Biochemist: An exposed phenylalanine marks this site on the target, a Holliday junction resolvase.

The target sequence is MNEYEFPNELEVDVERPAKEFAKKRGWFVVKLMRCDIDSMPDDLFHRRGVTMYIEFKRPGEQPSKKQRSRHRELRAHGIPVHVCDNLDTAYDLLA

The starting minibinder is QISSEELQKRLEEMIKGGASNEELVKEISKNVKDGNFIVEVELDDDEEAIEFVIKLHEALSQQ

How do they meet?

Structural biologist: The binder's first two helices close over target Phe28, its strand pairs with target Val29 to Met33, and its third helix covers a largely hydrophobic face. All structures and binding effects here are computed, not measured.

Biochemist: Does valine in place of Leu56 make a better or worse binder?

Structural biologist: Worse, by prediction. Leu56, on the third helix, rests against target Val30 and Leu44. Valine may be too short, though the variant yields no reliable complex to inspect.

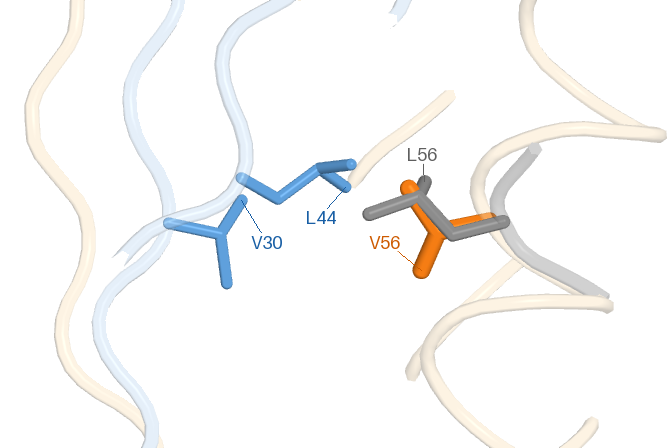
Valine in place of Leu56 near target Val30 and Leu44, with the old side chain gray, the new orange and target residues blue. In every panel, a dashed line is a polar contact in that particular model; only those that persist from model to model count as bonds in the text.

Biochemist: Is tyrosine in place of Ile28 better, worse or the same?

Structural biologist: Predicted worse. Ile28, on the second helix, meets target Phe28. No dependable arrangement emerges with tyrosine, whose ring may crowd that spot.

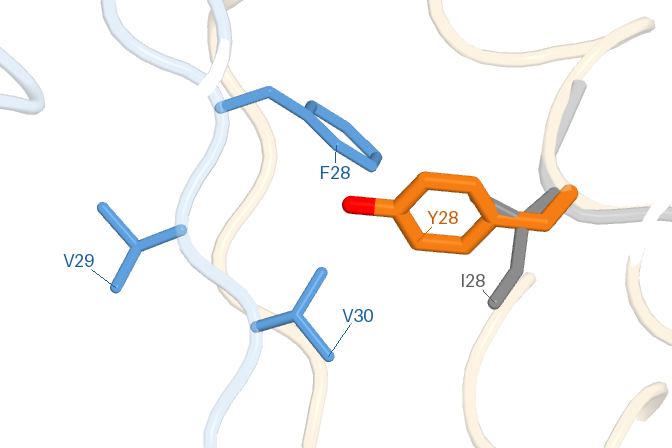
Tyrosine in place of Ile28, near target Phe28.

Biochemist: Is serine in place of Asn36 beneficial?

Structural biologist: No, it computes as inconsequential. This loop asparagine only grazes the target. Serine contacts target Lys23 and hydrogen-bonds to its backbone, without evident benefit.

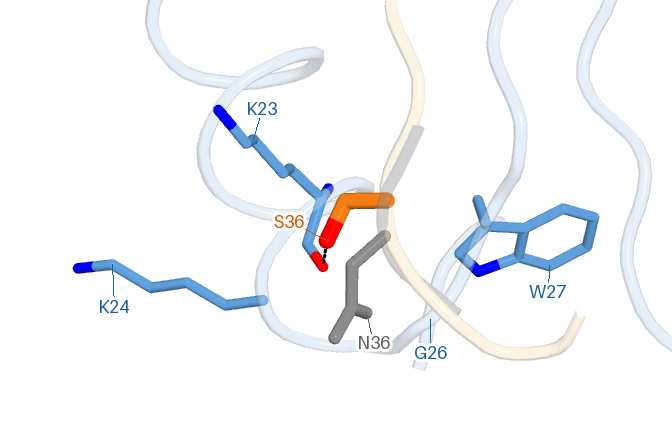
Serine in place of Asn36, near target Lys23, Gly26 and Trp27.

Biochemist: True or false: glutamine in place of Leu60 costs binding.

Structural biologist: True, a loss is predicted. Leu60, on the third helix, touches target His46, and the variant cannot be placed reliably. The position probably prefers a nonpolar group.

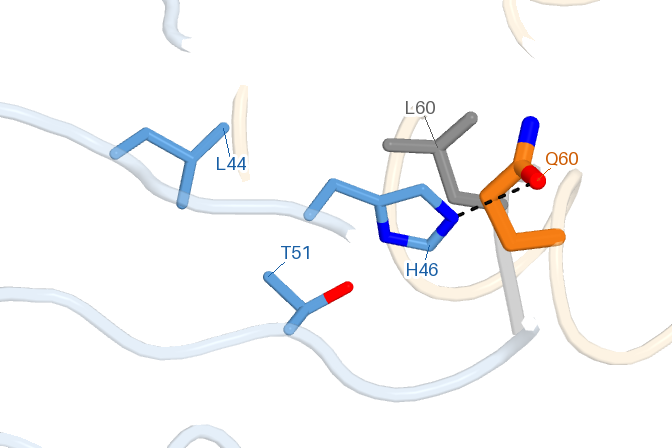
Glutamine in place of Leu60, near target Leu44, His46 and Thr51.

Biochemist: Claim: proline in place of Asn36, with methionines in place of Ile50 and Ser61, improves binding. Agree?

Structural biologist: Agree, as modelled, and this becomes the current lead. Pro36 settles against target Lys23 and Gly26. Met50 keeps target Met40, Glu73 and Leu74 and adds Arg70. Met61 reaches target Gly49, where serine had no steady partner. No single substitution can take the credit.

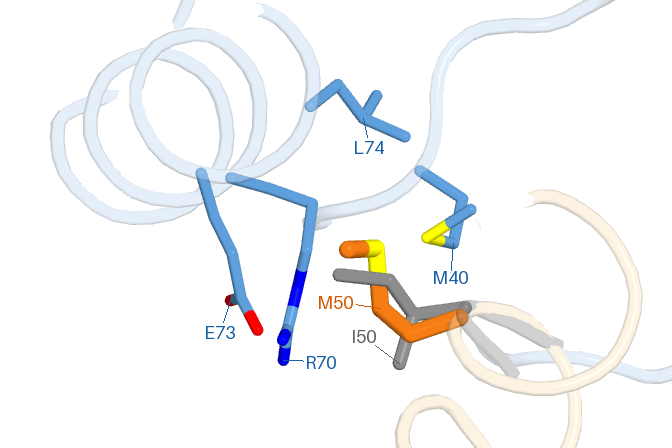
Methionine in place of Ile50, near target Met40, Arg70, Glu73 and Leu74.

Biochemist: Does threonine in place of Glu40 help or hurt?

Structural biologist: Neither; predicted binding stays comparable. Either side chain lies along target Lys31 and Met33 from the binder's strand, so the charge seems dispensable.

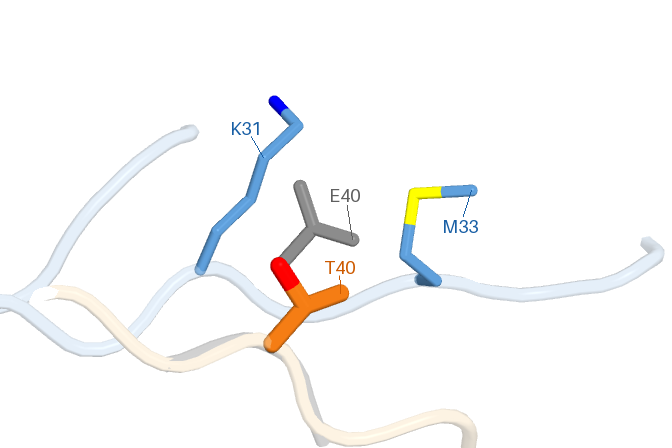
Threonine in place of Glu40, near target Lys31 and Met33.

Biochemist: How does methionine in place of Phe37 compare?

Structural biologist: Better, by prediction, and it is kept. Both strand residues touch target Phe28 and pair with Val29. Elsewhere, binder Asp46, Phe52 and Val53 pick up target Ile37, Val30 and Leu74, respectively, so the flexible chain may improve overall seating.

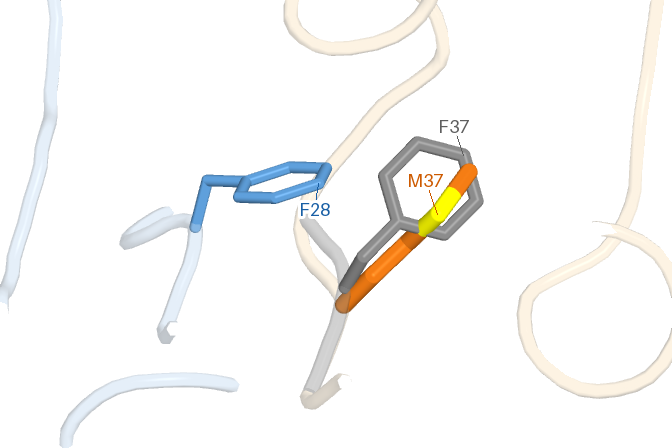
Methionine in place of Phe37, beside target Phe28.

Biochemist: Is glutamate in place of Asp46 an advantage?

Structural biologist: No, the expected binding is similar. Both loop acids hydrogen-bond to target Ser39 and form salt bridges with Lys66 and Arg70. Glutamate nears target Asp36 as well as Asp38, both like charges.

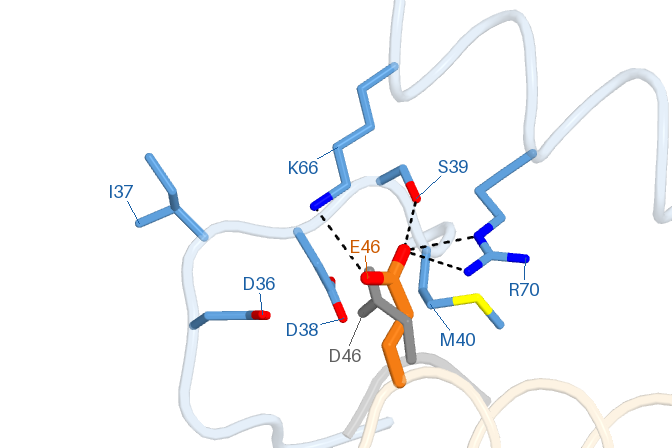
Glutamate in place of Asp46, near target Asp38, Ser39, Lys66 and Arg70.

Biochemist: True or false: alanine in place of Val32 sacrifices binding.

Structural biologist: False; modelled binding is retained. This second-helix position loses target His46 but keeps Phe28, which apparently suffices. The current lead keeps valine.

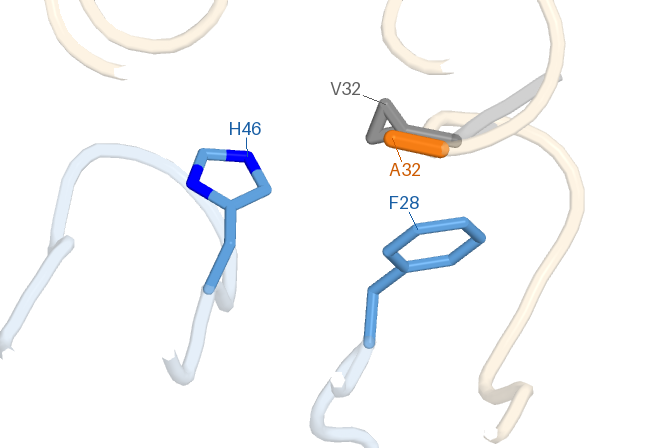
Alanine in place of Val32, near target Phe28 and His46.

Biochemist: Claim: arginine in place of Val53 beats the current lead. Agree?

Structural biologist: Agree, it is predicted to bind better and carries forward. From the third helix, arginine gives up target Leu74 but keeps Leu32, Met40 and Tyr53. It adds a salt bridge to target Asp42 and hydrogen bonds to Pro41's backbone and, through its own backbone, to Tyr53. These plausibly outweigh repulsion from target Arg34.

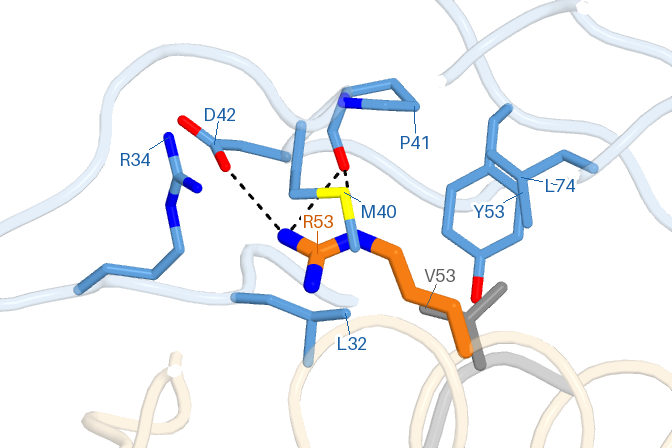
Arginine in place of Val53, near target Leu32, Pro41, Asp42 and Tyr53.

Biochemist: Is a candidate with arginine in place of Phe52 and alanines in place of Arg53 and Leu56 better or worse?

Structural biologist: Far worse, as computed, with no trustworthy complex. It removes the ring against target Leu32, the salt bridge to Asp42 and the leucine against Leu44. Their separate costs are unknown.

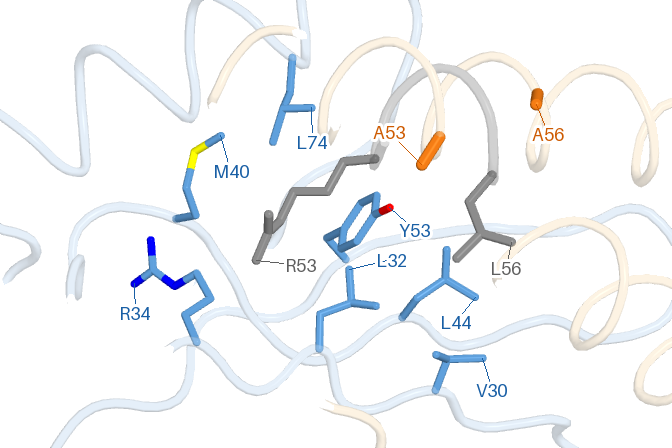
Alanines in place of Arg53 and Leu56, overlaid on the earlier design's pose near target Leu32, Leu44 and Tyr53.

Biochemist: Is serine in place of Val41 better, worse or the same?

Structural biologist: Predicted far worse. Valine's backbone pairs with target Lys31 and Met33; serine keeps only Met33, and binder Ile38 loses target Lys19 and Val29. Valine's preference for strands probably holds this edge in shape.

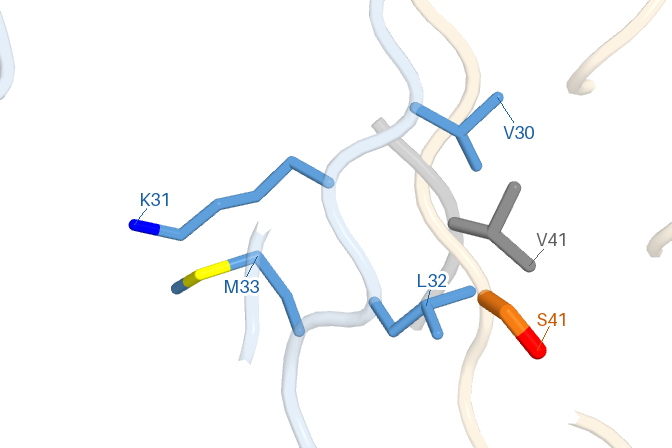
Serine in place of Val41, along target Val30 to Met33.

Biochemist: Is phenylalanine in place of Met61 beneficial?

Structural biologist: No, it is modelled as detrimental. Near the third helix's end, methionine nestles against target Gly49 and Thr51. The ring only brushes them, perhaps being too rigid to follow the surface.

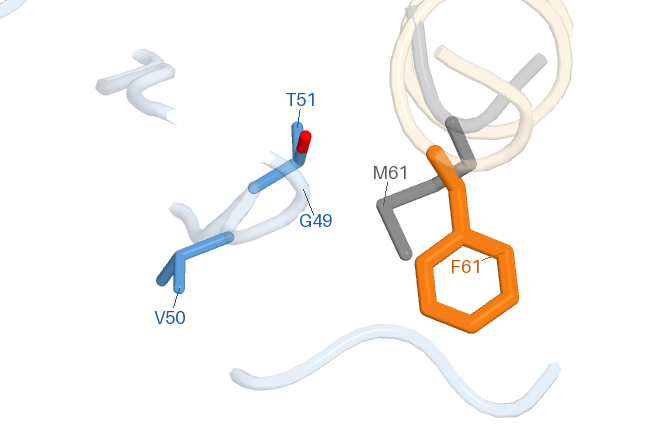
Phenylalanine in place of Met61, near target Gly49 and Thr51.

Biochemist: True or false: isoleucine in place of Glu40 weakens binding.

Structural biologist: True, by prediction. Isoleucine keeps target Met33 but loses Lys31. Threonine, also branched and uncharged, is tolerated, so polarity may be what matters beside that lysine.

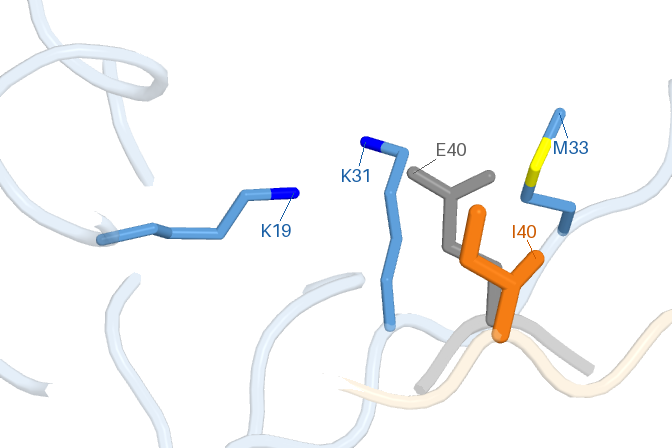
Isoleucine in place of Glu40, near target Lys31 and Met33.

Biochemist: Claim: lysine in place of Leu60 binds better. Agree?

Structural biologist: Disagree; it computes as far worse, without a credible bound arrangement. Leu60 now lies against target Leu44, His46 and Thr51, where burying a charge is probably costly.

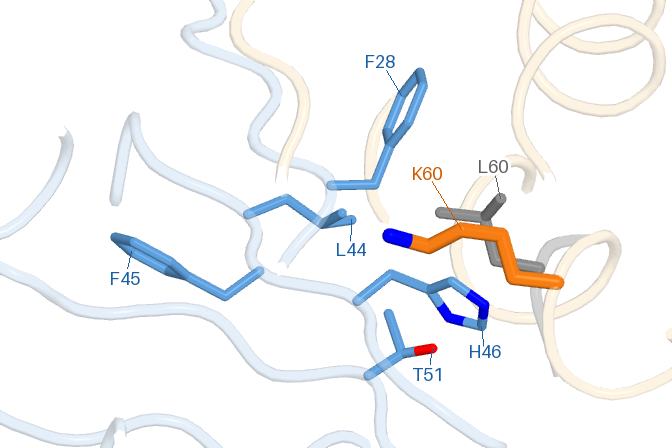
Lysine in place of Leu60, overlaid on the earlier design's pose near target Leu44, His46 and Thr51.

Biochemist: Does histidine in place of Arg53 make a stronger or weaker candidate?

Structural biologist: Weaker, as predicted. Histidine contacts target Leu32, Leu44, Tyr53 and Leu74 but loses the bonds to Pro41 and Asp42. As with valine, packing alone seems no match for arginine's reach and charge.

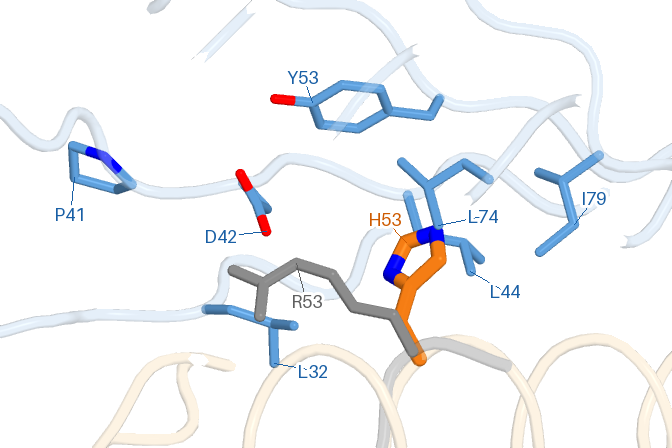
Histidine in place of Arg53, near target Pro41, Asp42 and Tyr53.

Biochemist: How do valine in place of Ile54, phenylalanine in place of Leu56 and alanine in place of Leu60 fare together?

Structural biologist: Worse, as modelled. Val54 keeps target His77 but loses Ile79, and Ala60 keeps only target His46. Phe56 adds target Val30, His46 and Thr51, while binder Arg53 loses its bond to target Pro41. The larger ring apparently cannot compensate, though the effects are inseparable.

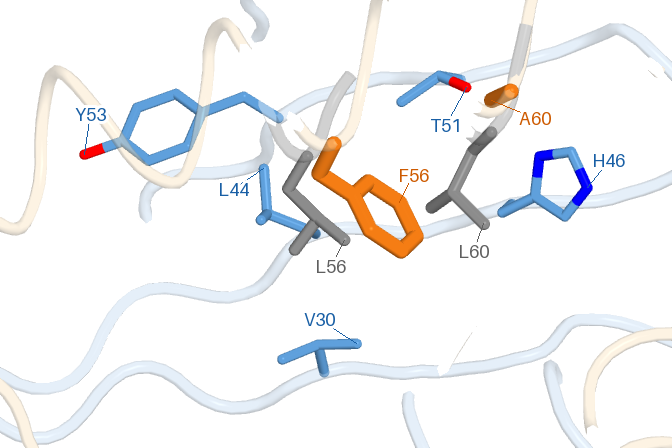
Phenylalanine in place of Leu56 and alanine in place of Leu60, near target Leu44, His46 and Thr51.

Biochemist: Does serine in place of Ile38 benefit binding?

Structural biologist: No, it is expected to hurt. This strand isoleucine spans target Lys19, Lys23 and Val29. Serine merely skims Lys19 and Val29, probably lacking the necessary nonpolar bulk.

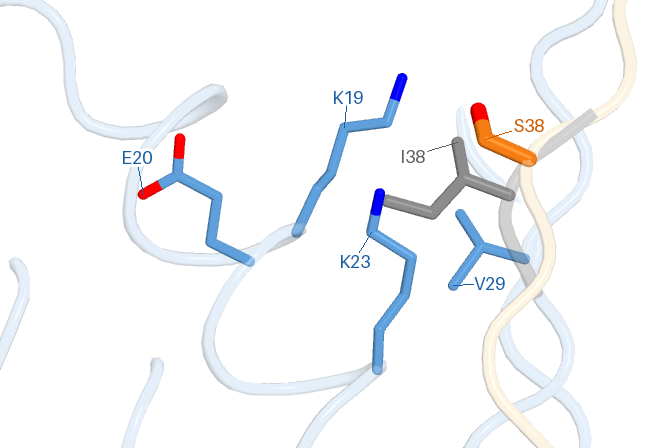
Serine in place of Ile38, near target Lys19, Lys23 and Val29.

Biochemist: True or false: glycine in place of Asn31 costs binding.

Structural biologist: False; predicted binding improves, and glycine is kept. Either residue, on the second helix, scarcely reaches target Phe28, so the contacts don't explain the gain.

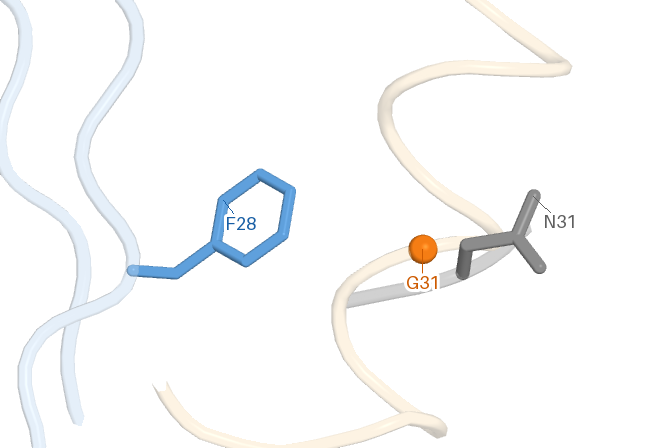
Glycine in place of Asn31, near target Phe28.

Biochemist: Which candidate is best overall?

Structural biologist: That one, predicted to bind far better than the start. It carries Gly31, Pro36, Met37, Met50, Arg53 and Met61.

Its sequence is QISSEELQKRLEEMIKGGASNEELVKEISKGVKDGPMIVEVELDDDEEAMEFRIKLHEALMQQ

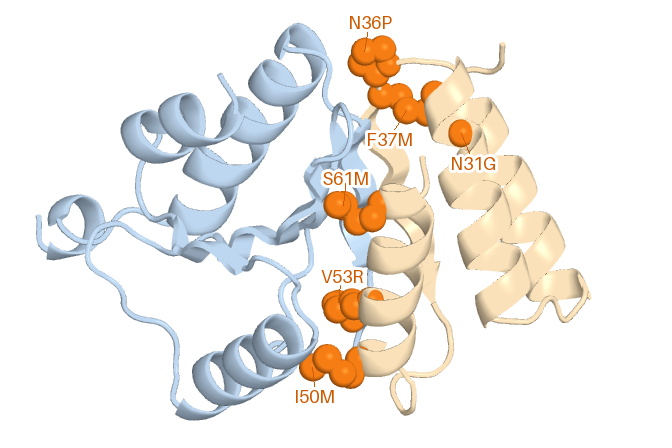
The final complex, with the target pale blue, the binder pale orange and side chains that differ from the start as orange spheres.

Biochemist: So what does this target want?

Structural biologist: The predictions favor a binder strand paired with target Val29 to Met33, with methionine over phenylalanine at 37, nonpolar bulk at 38, a polar residue at 40 and valine at 41. Around target Phe28, they favor aliphatic side chains at binder positions 28 and 32.

On the third helix, they favor Arg53 reaching target Asp42 and Pro41, with leucines at 56 and 60 covering target Leu44. Methionines fit at binder positions 50 and 61, though their benefit appears only jointly with Pro36.

They argue against serine at binder positions 38 or 41, isoleucine at 40, aromatic rings at 28 or 61, shorter side chains at 53 or 56, and polarity, especially lysine's charge, at 60.